# Variants of a minibinder against a lysidine-tRNA(Ile) synthetase C-terminal domain protein

The target was a lysidine-tRNA(Ile) synthetase C-terminal domain-containing protein from Gammaproteobacteria.

Target sequence: MWRLADGELHRAAGRVWWLSGIWLQPVDGRLQWLDPQKPLLLPGNGQVSFPGPVPTGSLHIRYRQGGEIMHLAGRGHRDLKRLLNESGLPGFVRGRLPLLYQDDRLLAVANLPALATNPRVAGHCNGCHQPAIKV

Starting binder: EEEEDENEEDYSVEIEYNVLGEDEENGYYAFEILVRARRRGRPEVTLHMKGDSKALAEAFLAQLLGYTPSQIYNKLARLLAQ

All structures were computed, and their effects on binding are predictions that no experiment has tested.

## 1. p.Ala30Glu/p.Met49Ile/p.Leu80Ala

The edits p.Ala30Glu/p.Met49Ile/p.Leu80Ala were predicted to destabilize the complex severely relative to the starting design, which remained the current lead. Binder Ala30 (strand 2) had touched target Trp23, Met49 (strand 3) target Trp18, and Leu80 (helix 3) target Arg15 and Val16. The variant could not be placed reliably. A charge beside an aromatic ring or lost helix packing could have been responsible, but the edits were not separated.

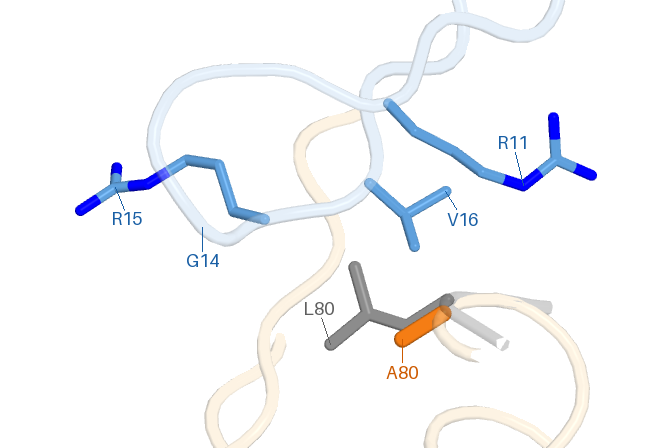
Binder p.Leu80Ala overlaid on the earlier pose, with the old side chain gray, the new one orange, and target Arg11, Gly14, Arg15 and Val16 blue. Each close-up shows one of several predicted models, with close polar atoms joined by dashes; some don't hold up in repeat predictions, and the text doesn't count them.

## 2. p.His48Met/p.Gln82Tyr

With p.His48Met/p.Gln82Tyr, the modelled interaction was essentially unchanged, and neither edit was kept. Binder Met48 lost histidine's hydrogen bond to target Arg15, but still lay against target Trp17 and kept strand 3's backbone bonds to target Val16 and Trp18. Binder Thr46 now bonded to that arginine, perhaps compensating. The binder's terminal residue 82 remained peripheral.

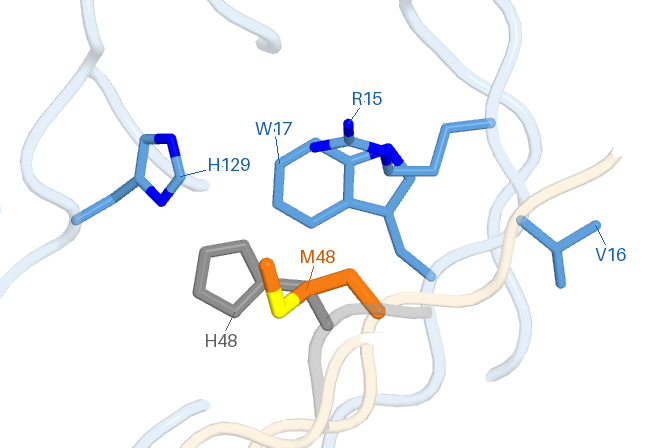
Binder p.His48Met with target Arg15, Val16, Trp17 and His129.

## 3. p.Leu20Asn/p.Asp52Ser

The pair p.Leu20Asn/p.Asp52Ser made the modelled interaction much weaker. In the current lead, binder Leu20 on strand 1 rested against target Trp23 and Asn126. Binder Asp52, in a loop, touched target Gly21 and Ile22 and hydrogen-bonded to the latter's backbone. No dependable pose emerged, and disruption at either site could have been the cause.

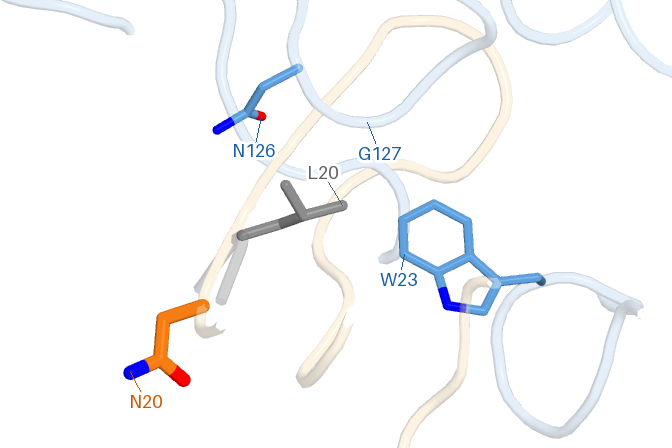
Binder p.Leu20Asn overlaid on the earlier pose, near target Trp23, Asn126 and Gly127.

## 4. p.Asp52Ala

On its own, p.Asp52Ala was predicted to destabilize the complex greatly, leaving the binder's placement uncertain. Alanine's side chain cannot accept a hydrogen bond, so the link to the backbone of target Ile22 was probably an important anchor.

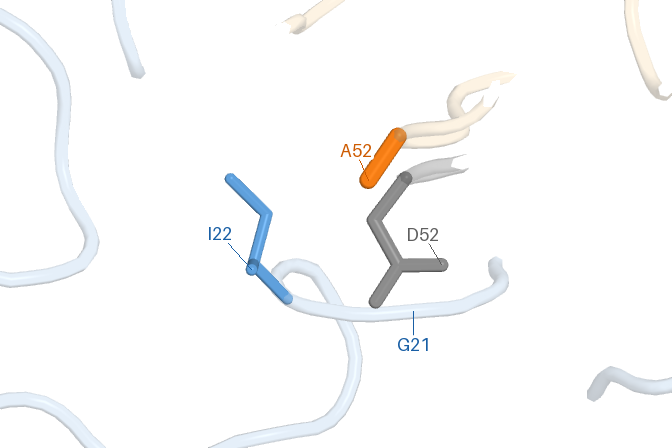
Binder p.Asp52Ala beside target Gly21 and Ile22.

## 5. p.Lys50Leu

After p.Lys50Leu, the modelled interaction became much stronger, and this variant became the current lead. On binder strand 3, leucine preserved the backbone bonds to target Trp18 and Ser20 and the contacts with target Leu19 and Trp23. It gave up lysine's hydrogen bond to the backbone of target Gly127 and added packing against target Trp17. These hydrophobic surroundings probably suited leucine better than a charged side chain, which is costly to shield from water.

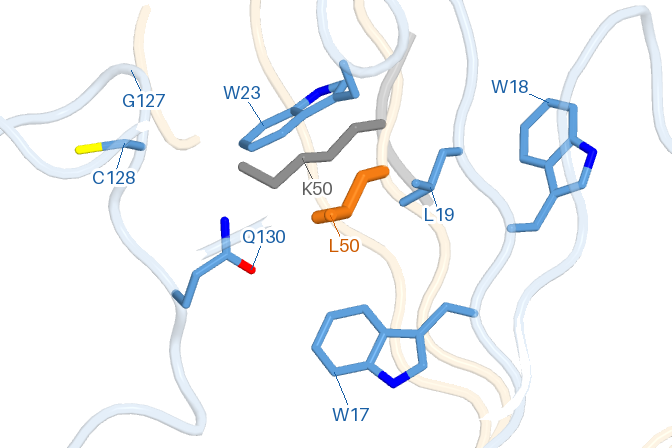
Binder p.Lys50Leu among target residues including Trp17, Leu19, Trp23 and Gly127.

## 6. p.Thr46Trp/p.His48Val/p.Asp52Tyr

Combining p.Thr46Trp/p.His48Val/p.Asp52Tyr weakened the modelled interaction. Binder Trp46 reproduced threonine's strand 3 contacts with target Arg15 and Val16, while binder Val48 no longer engaged that arginine. Binder Tyr52 still touched target Gly21 and Ile22 but lacked the hydrogen bond. That loss fitted the lesson of variant 4, although the other edits may have contributed.

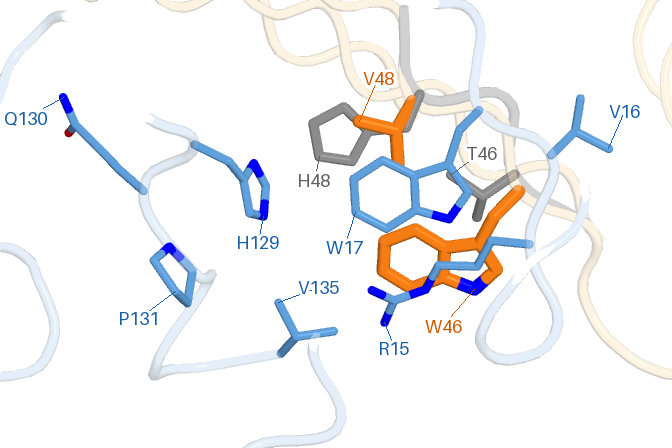
Binder p.Thr46Trp/p.His48Val with target residues including Arg15, Val16 and Trp17.

## 7. p.Leu20Ser/p.Phe31Tyr

The variant p.Leu20Ser/p.Phe31Tyr was predicted to destabilize the complex. Small, polar serine at binder position 20 lost the packing against target Trp23. Binder Phe31, on strand 2, had only grazed that ring, and tyrosine made no consistent contact, so the missing leucine seemed the likelier cause.

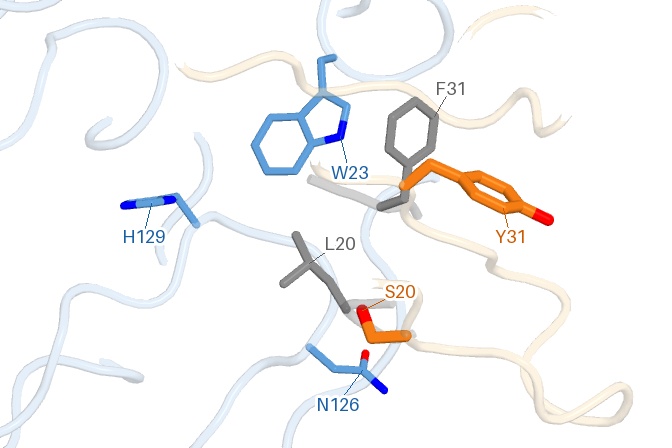
Binder p.Leu20Ser/p.Phe31Tyr with target Trp23, Asn126 and His129.

## 8. p.His48Val/p.Lys75Gln/p.Leu76Ile

Predicted stability held about level with p.His48Val/p.Lys75Gln/p.Leu76Ile, so the current lead stood. Binder Val48 lost contact with target Arg15 but kept its backbone pairing, and both new helix 3 residues still met target Trp2. The tolerance of valine here pointed toward binder position 46 or 52 as the trouble in variant 6.

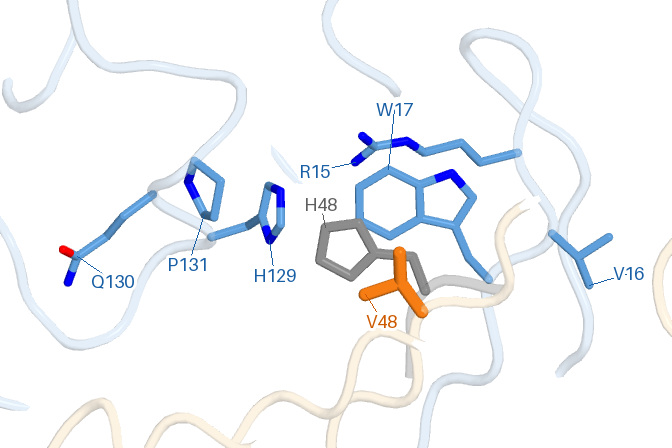
Binder p.His48Val with target residues including Arg15, Val16 and Trp17.

## 9. p.Gly51Gln/p.Phe60Tyr

The edits p.Gly51Gln/p.Phe60Tyr were predicted to stabilize the complex, and both entered the current lead. On binder helix 2, Phe60 had touched target Trp2 and Leu4. Tyrosine lay against target Leu4 and Trp18, and hydrogen-bonded to that tryptophan and the backbone of target Ala5. Binder Gln51, ending strand 3, simply kept glycine's backbone bond to target Trp23. The added hydroxyl was thus the more plausible contributor, though it was not tested alone.

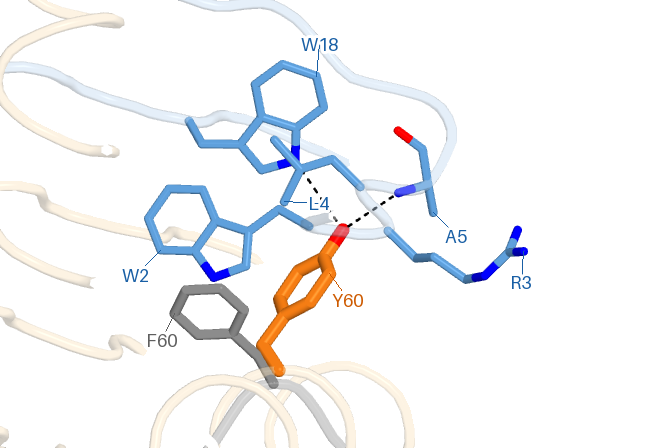
Binder p.Phe60Tyr with target Trp2, Arg3, Leu4, Ala5 and Trp18.

## 10. p.Leu76Ile

Alone, p.Leu76Ile made no appreciable difference to the modelled interaction and was not kept. Isoleucine sat more loosely against target Trp2, while binder Leu79, on the same helix, gained contact with target Leu9. The changes may have offset each other.

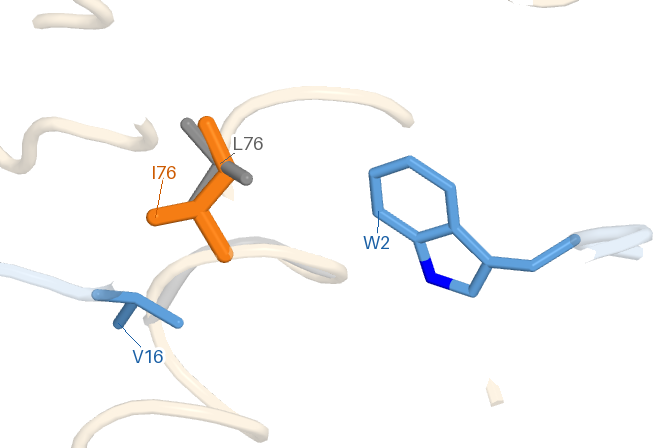
Binder p.Leu76Ile near target Trp2 and Val16.

## 11. p.Leu20Pro/p.Phe31Asn/p.Gln82Glu

With p.Leu20Pro/p.Phe31Asn/p.Gln82Glu, the modelled interaction got weaker. The binder shifted, and its residue 20 lost both the packing against target Trp23 and a backbone bond to target Asn126. Binder positions 31 and 82 had little target contact before or after. Proline lacks a backbone amide hydrogen and may have distorted strand 1, while removing phenylalanine could have disturbed the binder's own fold.

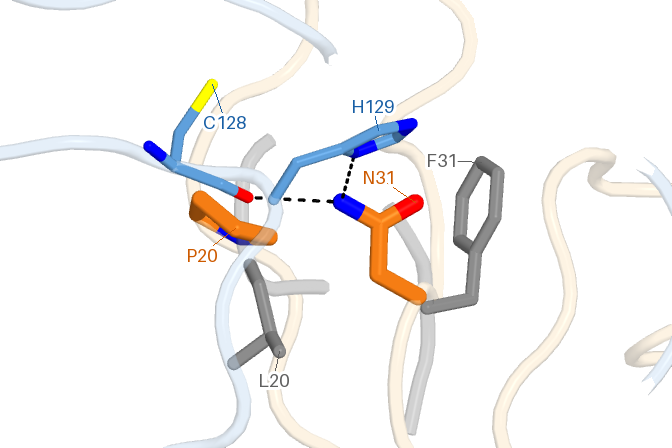
Binder p.Leu20Pro/p.Phe31Asn near target Cys128 and His129, with the old binder overlaid on the new pose.

## 12. p.Gly21Asp

The single edit p.Gly21Asp was predicted to destabilize the complex. The new aspartate on binder strand 1 hydrogen-bonded to target Asn126, which glycine had only brushed. However, binder Leu20 and Tyr28 lost their bonds to that residue, and Leu20 left target Trp23. The new bond apparently did not repay these losses.

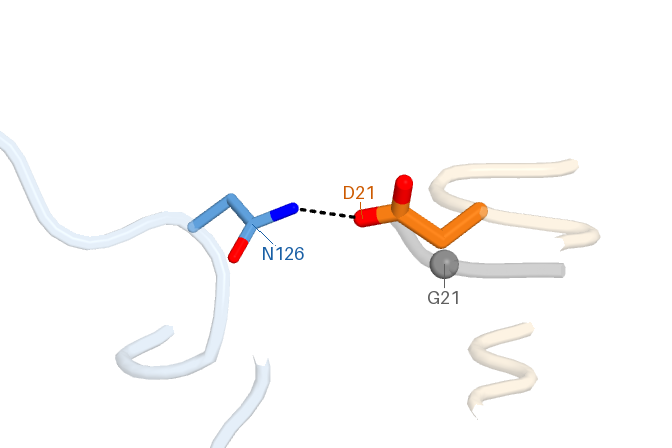
Binder p.Gly21Asp beside target Asn126.

## 13. p.Leu20Ala/p.Leu50Gly/p.Lys75Arg

Introducing p.Leu20Ala/p.Leu50Gly/p.Lys75Arg weakened the modelled interaction sharply and left no trustworthy arrangement of the chains. Binder Leu50 had nestled among target Trp17, Leu19, Trp23, Phe92 and His129. Glycine offers no side chain there and makes strands more flexible. That was a likely cause, though changing binder Leu20 beside target Trp23, or binder Lys75 beside target Trp2, could also have mattered.

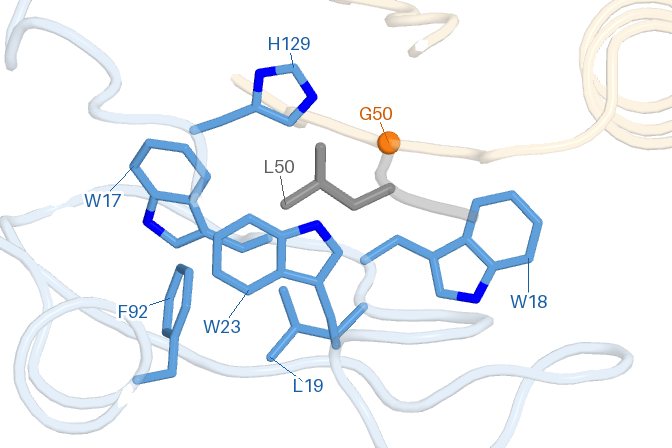
Binder p.Leu50Gly among target residues including Trp17, Leu19, Trp23 and Phe92.

## 14. p.Tyr28Glu

For p.Tyr28Glu, the prediction was a large destabilization. Binder Tyr28, on strand 2, had spread across target Ile22, Gly44, Asn45, Gly46 and Gly127 and bonded to the backbone of target Asn126. Glutamate found no lasting partner, and binder Leu20, Asn26 and Ala30 also lost contacts. The broad ring seemed to support this whole edge of the interface.

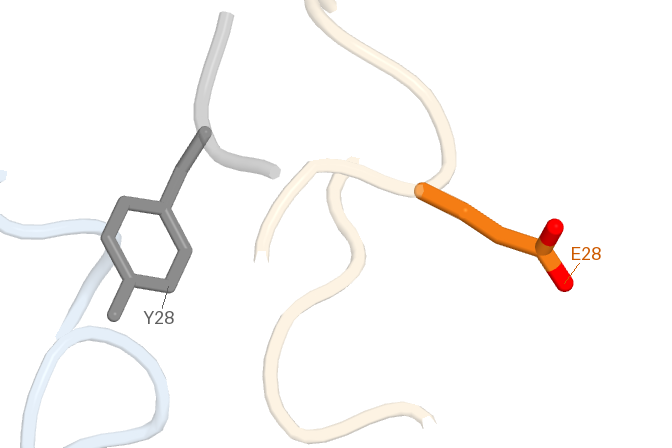
Binder p.Tyr28Glu, with the old binder overlaid on the new pose and no target residue near enough to draw.

## 15. p.Gly21Asp/p.Tyr28Glu/p.Gln51Gly

Together, p.Gly21Asp/p.Tyr28Glu/p.Gln51Gly made the modelled interaction stronger, and the variant became the current lead. Binder Glu28 still had no steady partner, but binder Asp21 now touched target Cys128 and hydrogen-bonded to target His129. Binder Ala30 moved from target Trp23 to His129, and binder Glu32 engaged target Pro131 and the backbone of Ala132. The restored binder Gly51 kept its backbone bond to target Trp23.

Two edits that were unfavorable separately thus belonged to a favorable combination, apparently through a different grip on the target's C-terminal loop. Glycine's flexibility may have helped, but its role was not isolated.

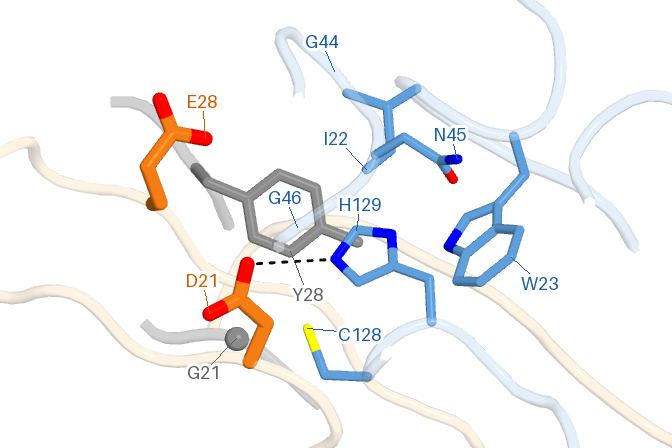
Binder p.Gly21Asp/p.Tyr28Glu with target residues including Ile22, Trp23, Cys128 and His129.

## 16. p.Leu34Tyr/p.Leu50Gly/p.Asp52Arg

The set p.Leu34Tyr/p.Leu50Gly/p.Asp52Arg was predicted to destabilize the complex severely, and no reliable pose resulted. Binder Leu34, on strand 2, had been marginal to the interface. The likelier causes were removing binder Leu50 from its hydrophobic site and reversing the charge of binder Asp52 beside the backbone of target Ile22.

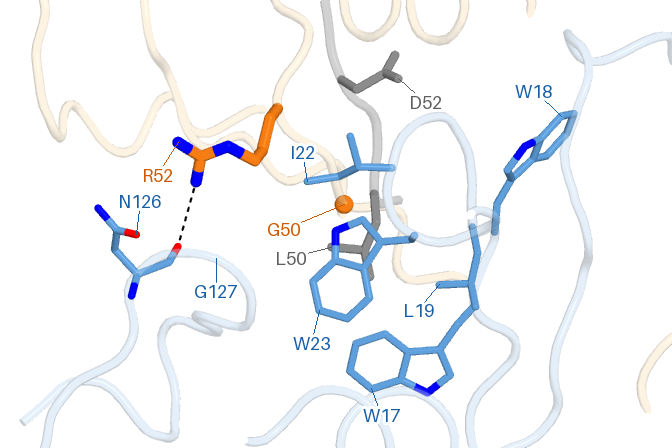
Binder p.Leu50Gly/p.Asp52Arg with target residues including Trp17, Leu19, Ile22 and Trp23.

## 17. p.Thr46Val/p.His48Thr/p.Leu80Gln

After p.Thr46Val/p.His48Thr/p.Leu80Gln, the modelled interaction was much weaker. Binder Val46 lost the backbone pairing with target Val16. Binder Thr48 kept histidine's hydrogen bonds but not its packing against target Arg15, Pro131 and Ala132. On helix 3, polar Gln80 only skimmed the target, and binder Leu79 lost contact with target Val16. Loosening around that valine plausibly contributed, though no single edit could be blamed.

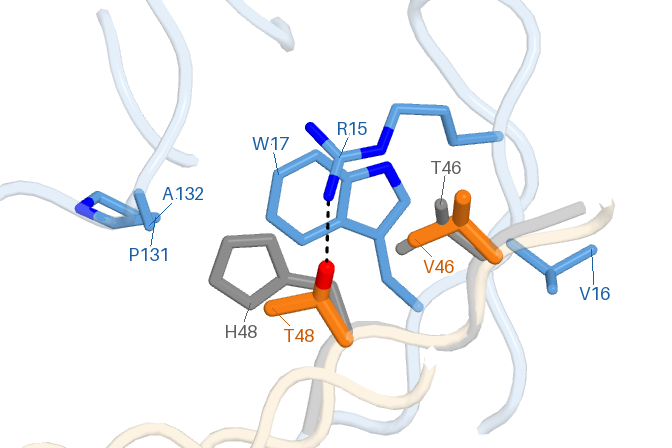
Binder p.Thr46Val/p.His48Thr with target Arg15, Val16, Trp17, Pro131 and Ala132.

## What this target wants from a binder

Variant 15 ranked best overall, with a modelled interaction far stronger than that of the starting design. Its net edits were p.Gly21Asp/p.Tyr28Glu/p.Lys50Leu/p.Phe60Tyr.

Final binder: EEEEDENEEDYSVEIEYNVLDEDEENGEYAFEILVRARRRGRPEVTLHMLGDSKALAEAYLAQLLGYTPSQIYNKLARLLAQ

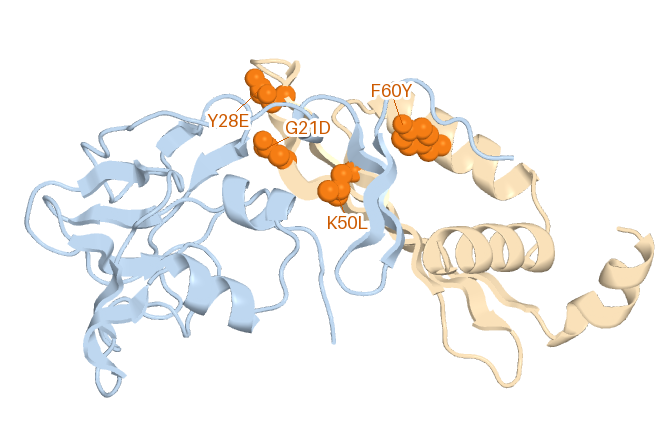
The final complex, with the target pale blue, the binder pale orange and side chains that differ from the start as orange spheres.

The predictions favored a binder whose strand 3 paired with the backbone of target Val16, Trp18 and Ser20. The clearest side-chain preferences were leucine at binder position 50, facing the hydrophobic patch around target Trp17, Leu19 and Trp23, and aspartate at 52, bonding to the backbone of target Ile22.

With less direct support, they favored binder Tyr60 against target Trp18, binder Leu20 against target Trp23, and helix 3 leucines over target Val16. Binder position 48 tolerated methionine or valine in earlier leads, although the final histidine also reached the target's C-terminal loop. Binder positions 21 and 28 were best treated jointly: glycine with tyrosine served well, and aspartate with glutamate ranked higher alongside Gly51.

The predictions argued against replacing binder Asp52 or introducing Asp21 or Glu28 alone. They also disfavored every variant with glycine at binder position 50 or without leucine at 20 or 80, though those edits always came with others.